# A helical minibinder against a plant glutaredoxin domain

A binder at this site had to cover a largely helical surface of mixed chemistry, where an exposed tryptophan and several aliphatic side chains lay among serines, histidines and a lysine. The problem was to bury the nonpolar groups without leaving their polar neighbours short of partners. The target was a glutaredoxin domain-containing protein from Pentapetalae, possibly one domain of it, and the binder had 82 residues. All structures and binding effects described here were computed, not measured in a laboratory.

Target sequence: MERISEMVSDNPVVIFSKSSCWVSHSIKSLLYGLGANLTVYDLDLITGGYEIEQALRPLGHSPTVPAVFIGGDFAGGAKEIVTLHVNGSLISKL

Starting binder: MDDEEEEEEERRREEIKRRAQAIVDRFFEYAEEIFPKLISRYLKKNGGESKRDARMKPPEPVNAIFRALLRRIRRIVKELEQ

Backbone model:
């Protein structure tokens, strides 16, 4: 919890992902294409990634990764980010 | 421009967002079945990949398909806003 707060407050757009997850890669590609200053944490590659993943579960999104934070606030998982995009609301948050 | 008119438009926009979310949910059910197969097929055609490539991303043709499908969904959502 405290670690996540530090990670997301220090960077404009943060994605928690896994390097083996095609959905995470597709969401990263979408965000990069929209010009986001995106910081990536691949939870399968970093120390303590399992603990971070467990702390993300209460946010209620499925699957747990990718999880996107914009301006320090949880923006959503893959489905929520795509929904914001197709509604035209995602670009204005970036 | 009274408060009732603004509240009704806000409720309509929220309904459209809920319907868009449902469409996206259905899209992901399909995509989770199909996209891994597409990625595997494209990577096989282009020389395969090592399990050690921890930063592997879908080949650009697969990403283009993903974005094209999102553009179609966005068009559908815009039509709901009529």
């Amino acid at each position: 919890m405290e670690r996540i707060s530090e990670m997301v407050s220090d960077n404009p757009v943060v994605i928690f992902s896994k390097s083996s997850c095609w959905v995470s890669h597709s969401i990263k590609s979408l965000l990069y294409g929209l010009g986001a200053n995106l910081t990536v944490y691949d939870l399968d590659l970093i120390t303590g990634g399992y603990e971070i993943e467990q702390a993300l579960r209460p946010l209620g999104h499925s699957p747990t990764v990718p999880a996107v934070f914009i301006g320090g606030d949880f923006a959503g998982g893959a489905k929520e980010i795509v929904t914001l995009h197709v509604n035209g609301s995602l670009i204005s948050k970036l | 421009m009274d408060d009732e008119e603004e509240e009704e438009e806000e409720r309509r926009r929220e309904e459209i967002k809920r319907r868009a979310q449902a469409i996206v949910d259905r899209f992901f059910e399909y995509a989770e079945e199909i996209f891994p197969k597409l990625i595997s097929r494209y990577l096989k055609k282009n020389g395969g990949e090592s399990k050690r490539d921890a930063r592997m991303k879908p080949p650009e043709p697969v990403n283009a398909i993903f974005r094209a499908l999102l553009r179609r969904i966005r068009r559908i959502v815009k039509e709901l806003e009529q």

Binder helix 1 ran from target T83 and V82 to W22, while helix 2 ran back from target H25 past L30 to V86. A script chose the substitutions, and each candidate was compared with the parent sequence, the best design up to that point. Substituted positions always belong to the binder.

## The edges near target S29 and N87

The first candidate carried R67S, at a helix 2 arginine that only grazed target S29. It ranked lower. Serine made no steady contact, and binder V24 and P36 also lost packing, so the longer side chain may have helped seat the binder.

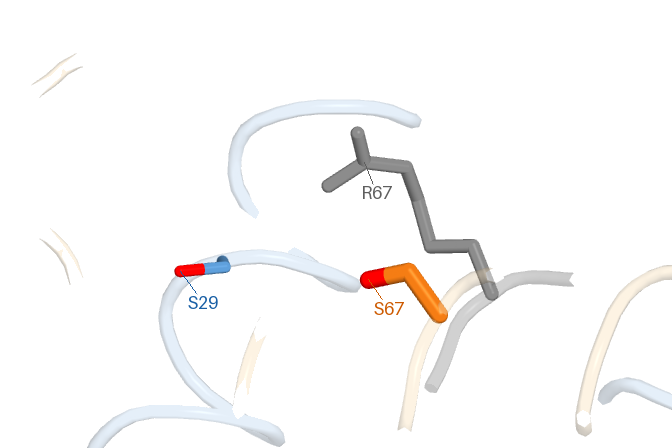
R67S beside target S29, with the old side chain in gray, the new one in orange and target residues in blue. Dashes in these pictures mark polar contacts in a single prediction; the text counts only contacts that most of the models share.

A20M replaced a helix 1 alanine that just reached target N87. This candidate was predicted to bind more tightly and became the parent sequence. Methionine packed against target T83, V86 and N87, although binder Q21 lost its hold on T83. The flexible nonpolar chain probably covered surface that alanine was too short to fill.

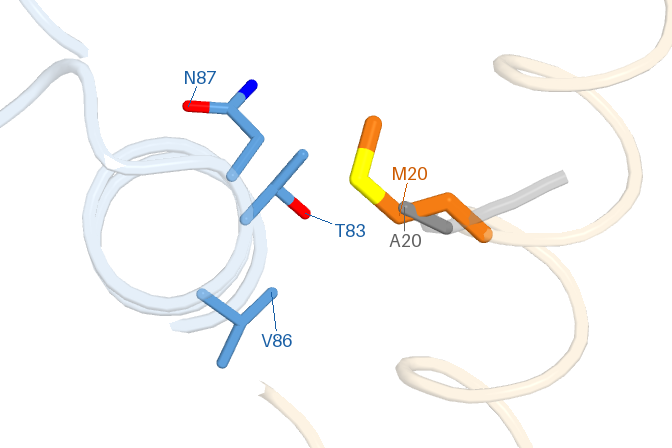
A20M with target T83, V86 and N87.

## The surface from target W22 to L30

A31L, E32Q, P59I and R67H came together. Binder A31 had packed on target W22, E32 had brushed W22 and V23, P59 had no steady contact, and R67 had grazed S29. The candidate ranked higher, and all four were carried forward. L31 stayed on target W22 and Q32 touched it lightly. I59 packed against target S20, W22 and H25, while H67 hydrogen-bonded to S29 and lay against S29 and L30. Binder E60 gained a hydrogen bond to target H25, though P36, I39 and P58 lost contacts. Better coverage was a plausible cause, but no substitution could be credited alone.

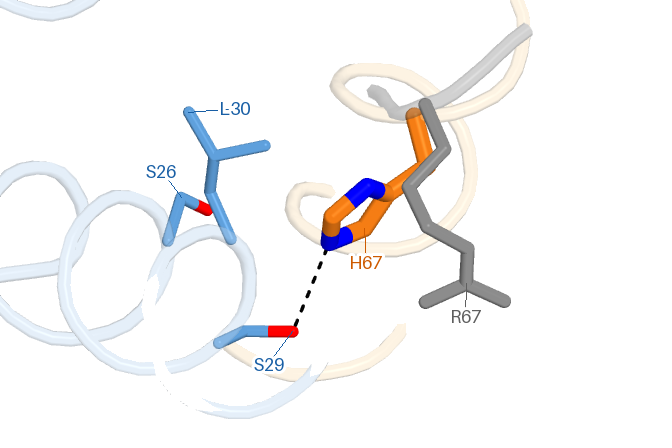
R67H with target S26, S29 and L30.

The next candidate paired M20Q with N63K. Binder M20 had rested on target V86 and N87, and N63 had packed on H25 and S26 while hydrogen-bonding to S26 and S29. Predicted binding was weaker. Q20 only skimmed target N87, K63 retained just the H25 packing, and the bond from binder E60 disappeared. Lost nonpolar cover, lost serine bonds or both could have been responsible.

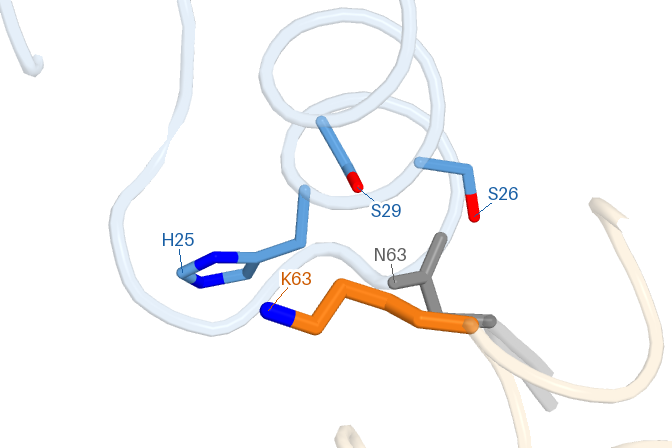
N63K with target H25, S26 and S29.

F28D, F35M, I59Y and V62H altered a group of nonpolar contacts. Binder F28 had lain on target A78, K79 and V82, while F35, I59 and V62 all met W22, with I59 also reaching S20 and H25. The candidate ranked far lower, and no reliable complex emerged. Putting a charge in place of a packed ring may have been costly, as may adding polar groups around the tryptophan.

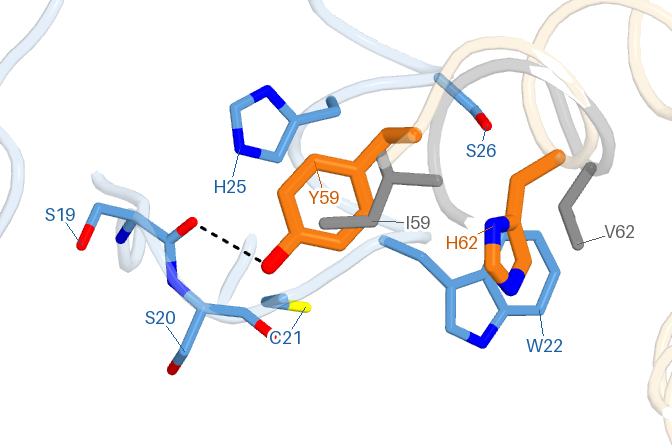
I59Y and V62H with target S19, S20, C21, W22, H25 and S26.

Another candidate combined F28Y, L31F, E60L and V77M. Besides the F28 patch, these involved binder L31 on target W22, the E60 hydrogen bond to H25, and V77 on V86. It too ranked far lower, with its placement left uncertain. Three larger side chains might have crowded the interface, and leucine could not supply the glutamate's hydrogen bond.

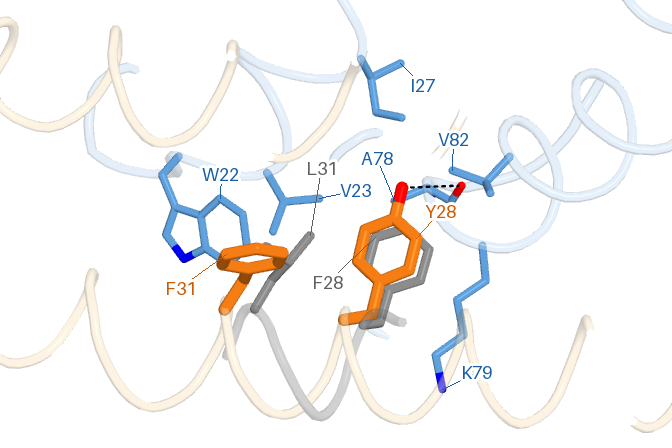
F28Y and L31F with target W22, V23, I27, A78, K79 and V82.

M20K, N63D, A68R and R74I were then tested together. Binder M20 and N63 had the contacts described above, A68 had no steady partner, and R74 packed on target H85 and V86 and hydrogen-bonded to the H85 backbone. The model predicted weaker binding. K20 traded its packing for a hydrogen bond to target N87, D63 lost S26 but kept H25 and S29, and I74 touched only V86. R68 found no partner. With contacts also lost around target W22 and H25, the cause could not be localized.

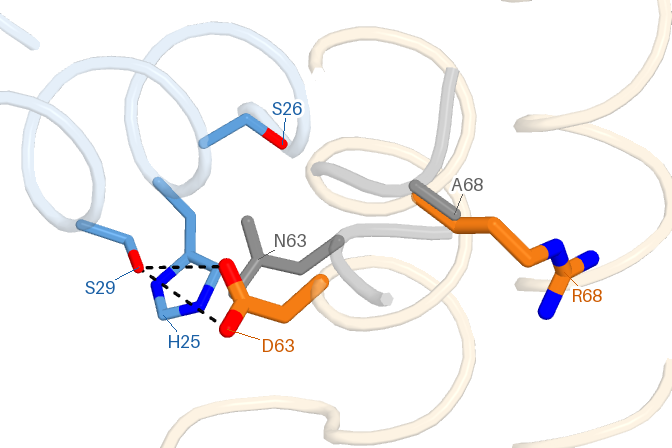
N63D and A68R with target H25, S26 and S29.

## The face around target K79 and V82

V24I was introduced with K57R, N63D and R74E. Binder V24 had packed on target K79 and V82, K57 had no steady contact, N63 bridged the two serines, and R74 lay on H85 and V86. This candidate ranked far below the parent sequence. I24 reached target V82, T83 and V86, R57 stayed free, and E74 bonded to H85 but left V86. D63 merely brushed target H25 and S29, suggesting that a weakened polar network contributed.

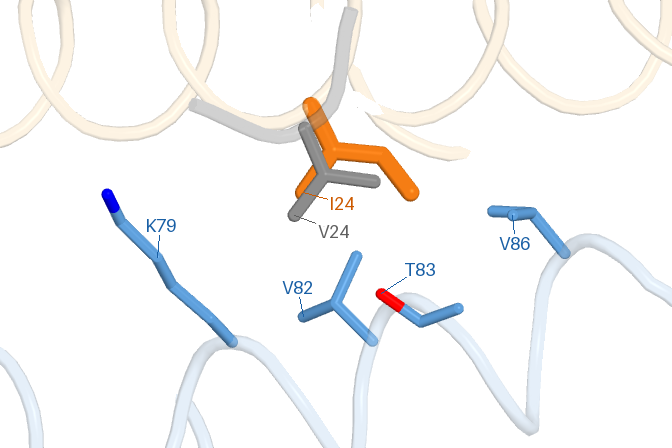
V24I with target K79, V82, T83 and V86.

F28L, N63S, F66Q and E81K followed. Binder F28 and F66 had both packed on target V82, with F66 also meeting S26. N63 had bonded to the serines, and E81 had grazed N87. Binding was predicted to be much weaker. L28 kept target A78 and K79, Q66 hydrogen-bonded to S26, and K81 bonded to N87, but S63 hardly reached S29. Neither replacement for phenylalanine packed on target V82, and the new hydrogen bonds apparently did not compensate.

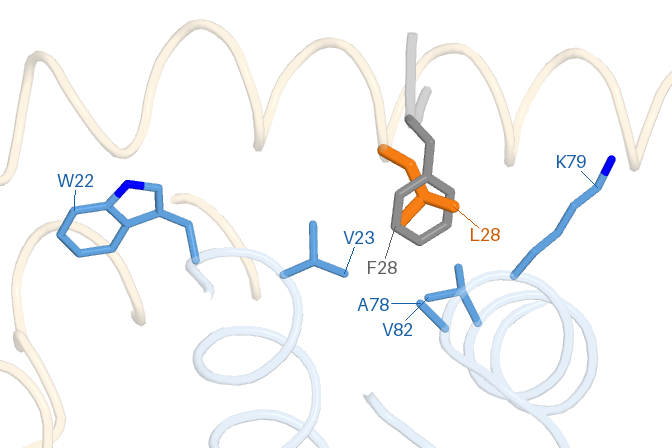
F28L with target W22, V23, A78, K79 and V82.

V24I returned alongside F27M, at two positions that both packed on target V82, with V24 also touching K79. The pair ranked higher and entered the parent sequence. I24 lay on target V82 and T83, M27 kept V82, and binder F28 gained W22, although L70 lost H85. The two may have improved the nonpolar fit together. The result also suggested that V24I was not the main liability in its earlier combination.

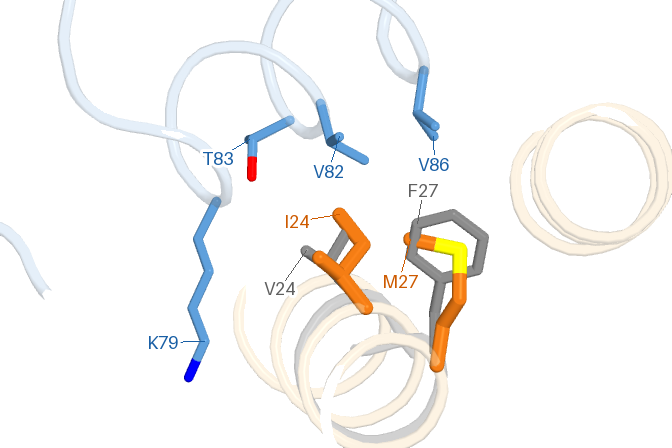
V24I and F27M with target K79, V82, T83 and V86.

I24L, D25E, F66V and R74K each kept the broad character of the side chain. Binder I24 had contacted target V82 and T83, D25 had formed a salt bridge with K79, F66 had covered S26 and V82, and R74 had lain on H85 and V86. The candidate ranked far lower and could not be placed with confidence. Altered branching at 24 or lost bulk at 66 could have disrupted the packing.

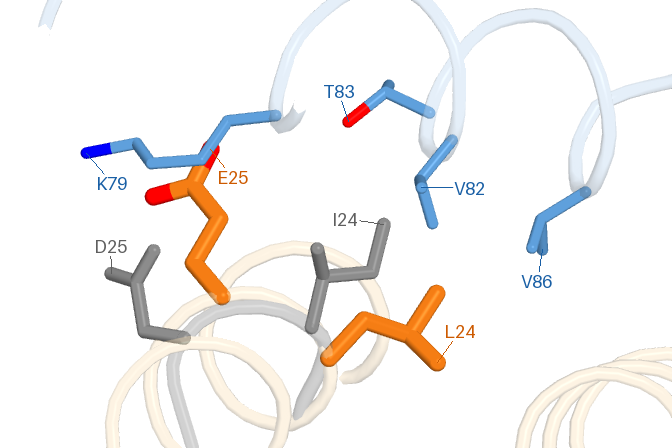
I24L and D25E with target K79, V82, T83 and V86.

D25E alone lengthened the acid paired with target K79. The ranking was essentially unchanged, and the parent sequence was retained. Glutamate preserved the salt bridge and added packing on the lysine. Either acid evidently suited this position, making D25E an unlikely sole cause of the preceding drop.

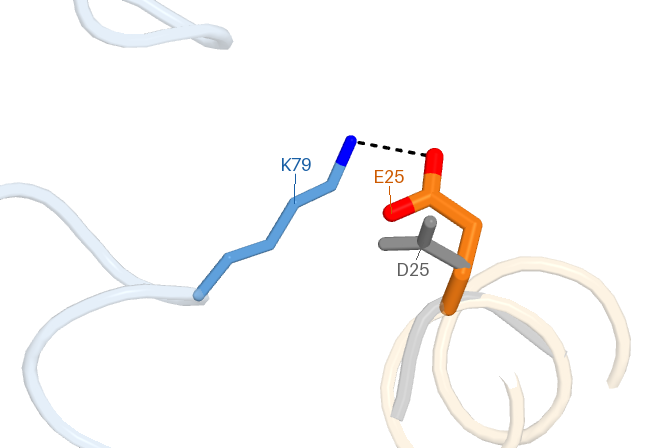
D25E with target K79.

## Helix 2 and the target H85 to N87 segment

Of the positions changed by E6S, G47P, R74V and E81R, only binder R74 had steady contacts, on target H85 and V86. The candidate was predicted to bind more tightly, and all four substitutions were adopted. V74 packed on target V86, R81 hydrogen-bonded to N87, and binder L70 regained H85. These contacts may have secured this end of the site, although S6 and the loop residue P47, neither touching the target, could have acted through the fold.

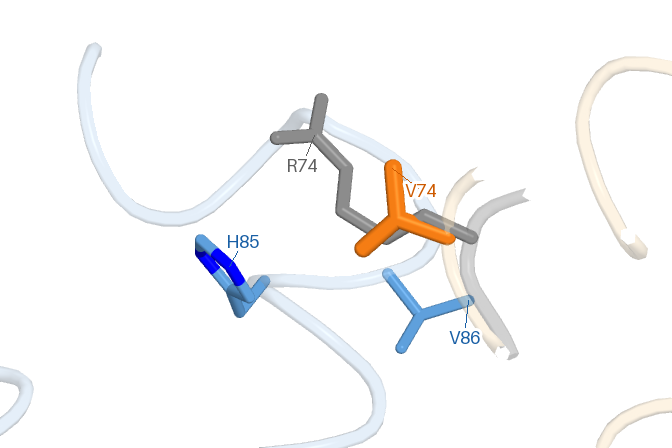
R74V with target H85 and V86.

K78R changed a helix 2 lysine with no steady target contact. It ranked about level with the parent sequence and was not kept. Arginine also remained unengaged, as expected for a charge-preserving exchange outside the interface.

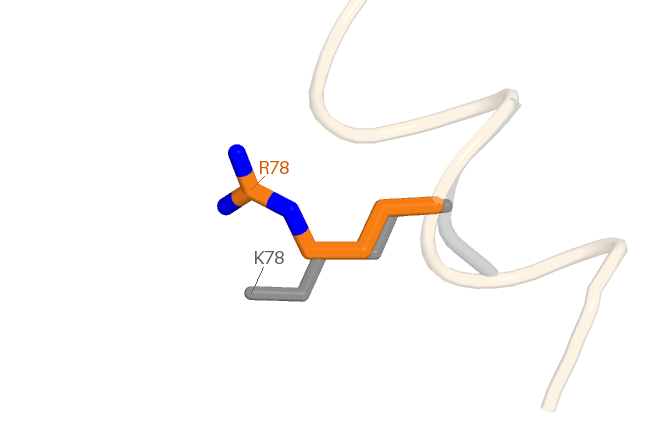
K78R, with no target residue near enough to be drawn.

F35L, N63D, A64R and V74I involved binder F35 on target W22, N63 on H25 and the serines, the unengaged A64, and V74 on V86. Predicted binding was far weaker. Yet L35 and I74 kept their partners, D63 retained both serine bonds, and R64 remained free. Modest packing losses, including binder I24 on target V86 and H67 on S29, did not explain the size of the decline.

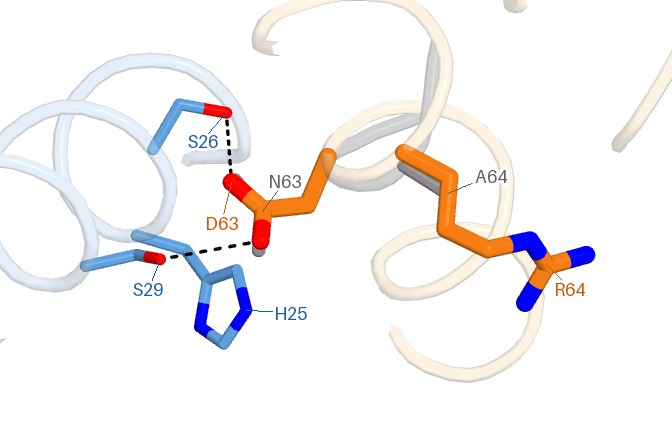
N63D and A64R with target H25, S26 and S29.

## Nonpolar contacts on both helices

L70E and R81K replaced a leucine packed on target L30 and H85 and the arginine bonded to N87. The candidate ranked far lower, and its bound arrangement was unresolved. Because lysine at 81 had reached target N87 before, burying a carboxylate beside L30 seemed the likelier cause.

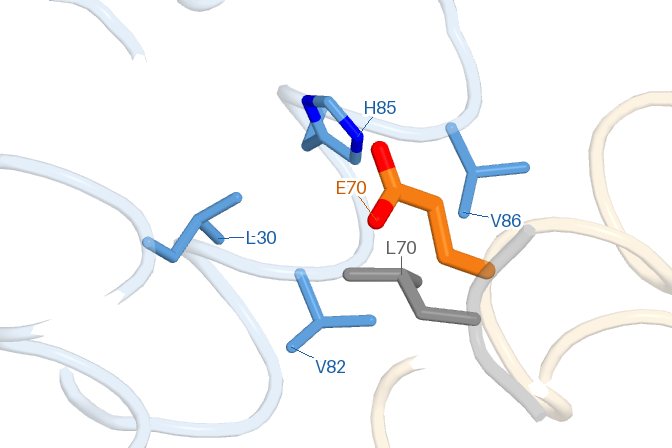
L70E with target L30, V82, H85 and V86, the variant overlaid on the parent's pose.

I24H, F28Q, I59M and E60T were made together. Binder I24 and F28 had covered the target V82 face, I59 had packed on S20, W22 and H25, and E60 had bonded to H25. This candidate also ranked far lower, without a dependable complex. Polar groups at 24 and 28 probably suited that nonpolar face poorly, though the other two changes could have contributed.

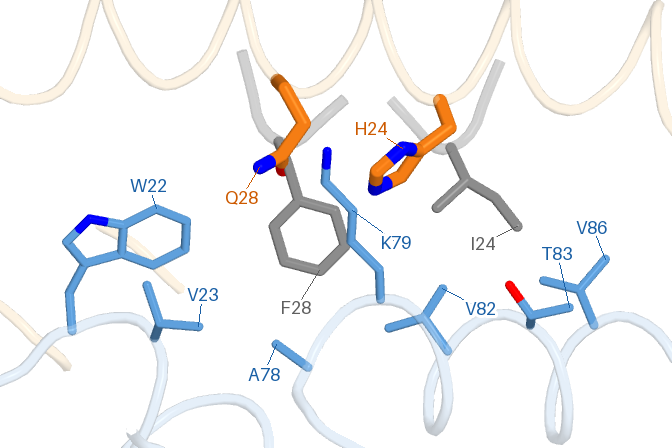
I24H and F28Q with target W22, V23, A78, K79, V82, T83 and V86, the variant overlaid on the parent's pose.

## What the predictions favored

The best design carried E6S, A20M, V24I, F27M, A31L, E32Q, G47P, P59I, R67H, R74V and E81R. It ranked far higher than the starting binder, and its interface was predicted with confidence.

Final binder: MDDEESEEEERRREEIKRRMQAIIDRMFEYLQEIFPKLISRYLKKNPGESKRDARMKPIEPVNAIFHALLRRIVRIVKELRQ

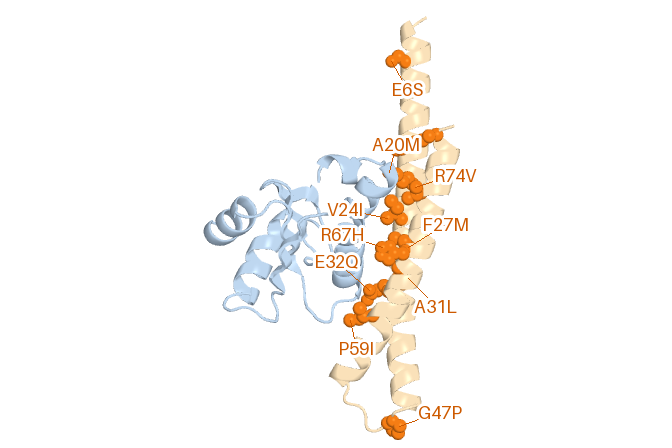
The final complex, with the target in pale blue, the binder in pale orange and side chains that differ from the start as orange spheres.

The predictions favored nonpolar cover over target W22, supplied by binder L31, F35, I59 and V62. The target face from A78 to V86 suited aromatic F28 and F66 around V82, with M20, I24, I73, V74 and V77 around V86. Binder L70 covered target L30 and H85. Methionine over alanine at 20 was the only gain traced to a single substitution.

Polar residues were favored where they met specific partners: binder N63 with target S26 and S29, H67 with S29, E60 with H25, R81 with N87, and either acid at 25 with K79. Every candidate that replaced binder F28, N63 or F66 ranked lower, although always with other changes present. The predictions therefore argued for keeping those residues, and against shortening position 67 to serine or placing polar or charged groups at 20, 24, 28 and 70.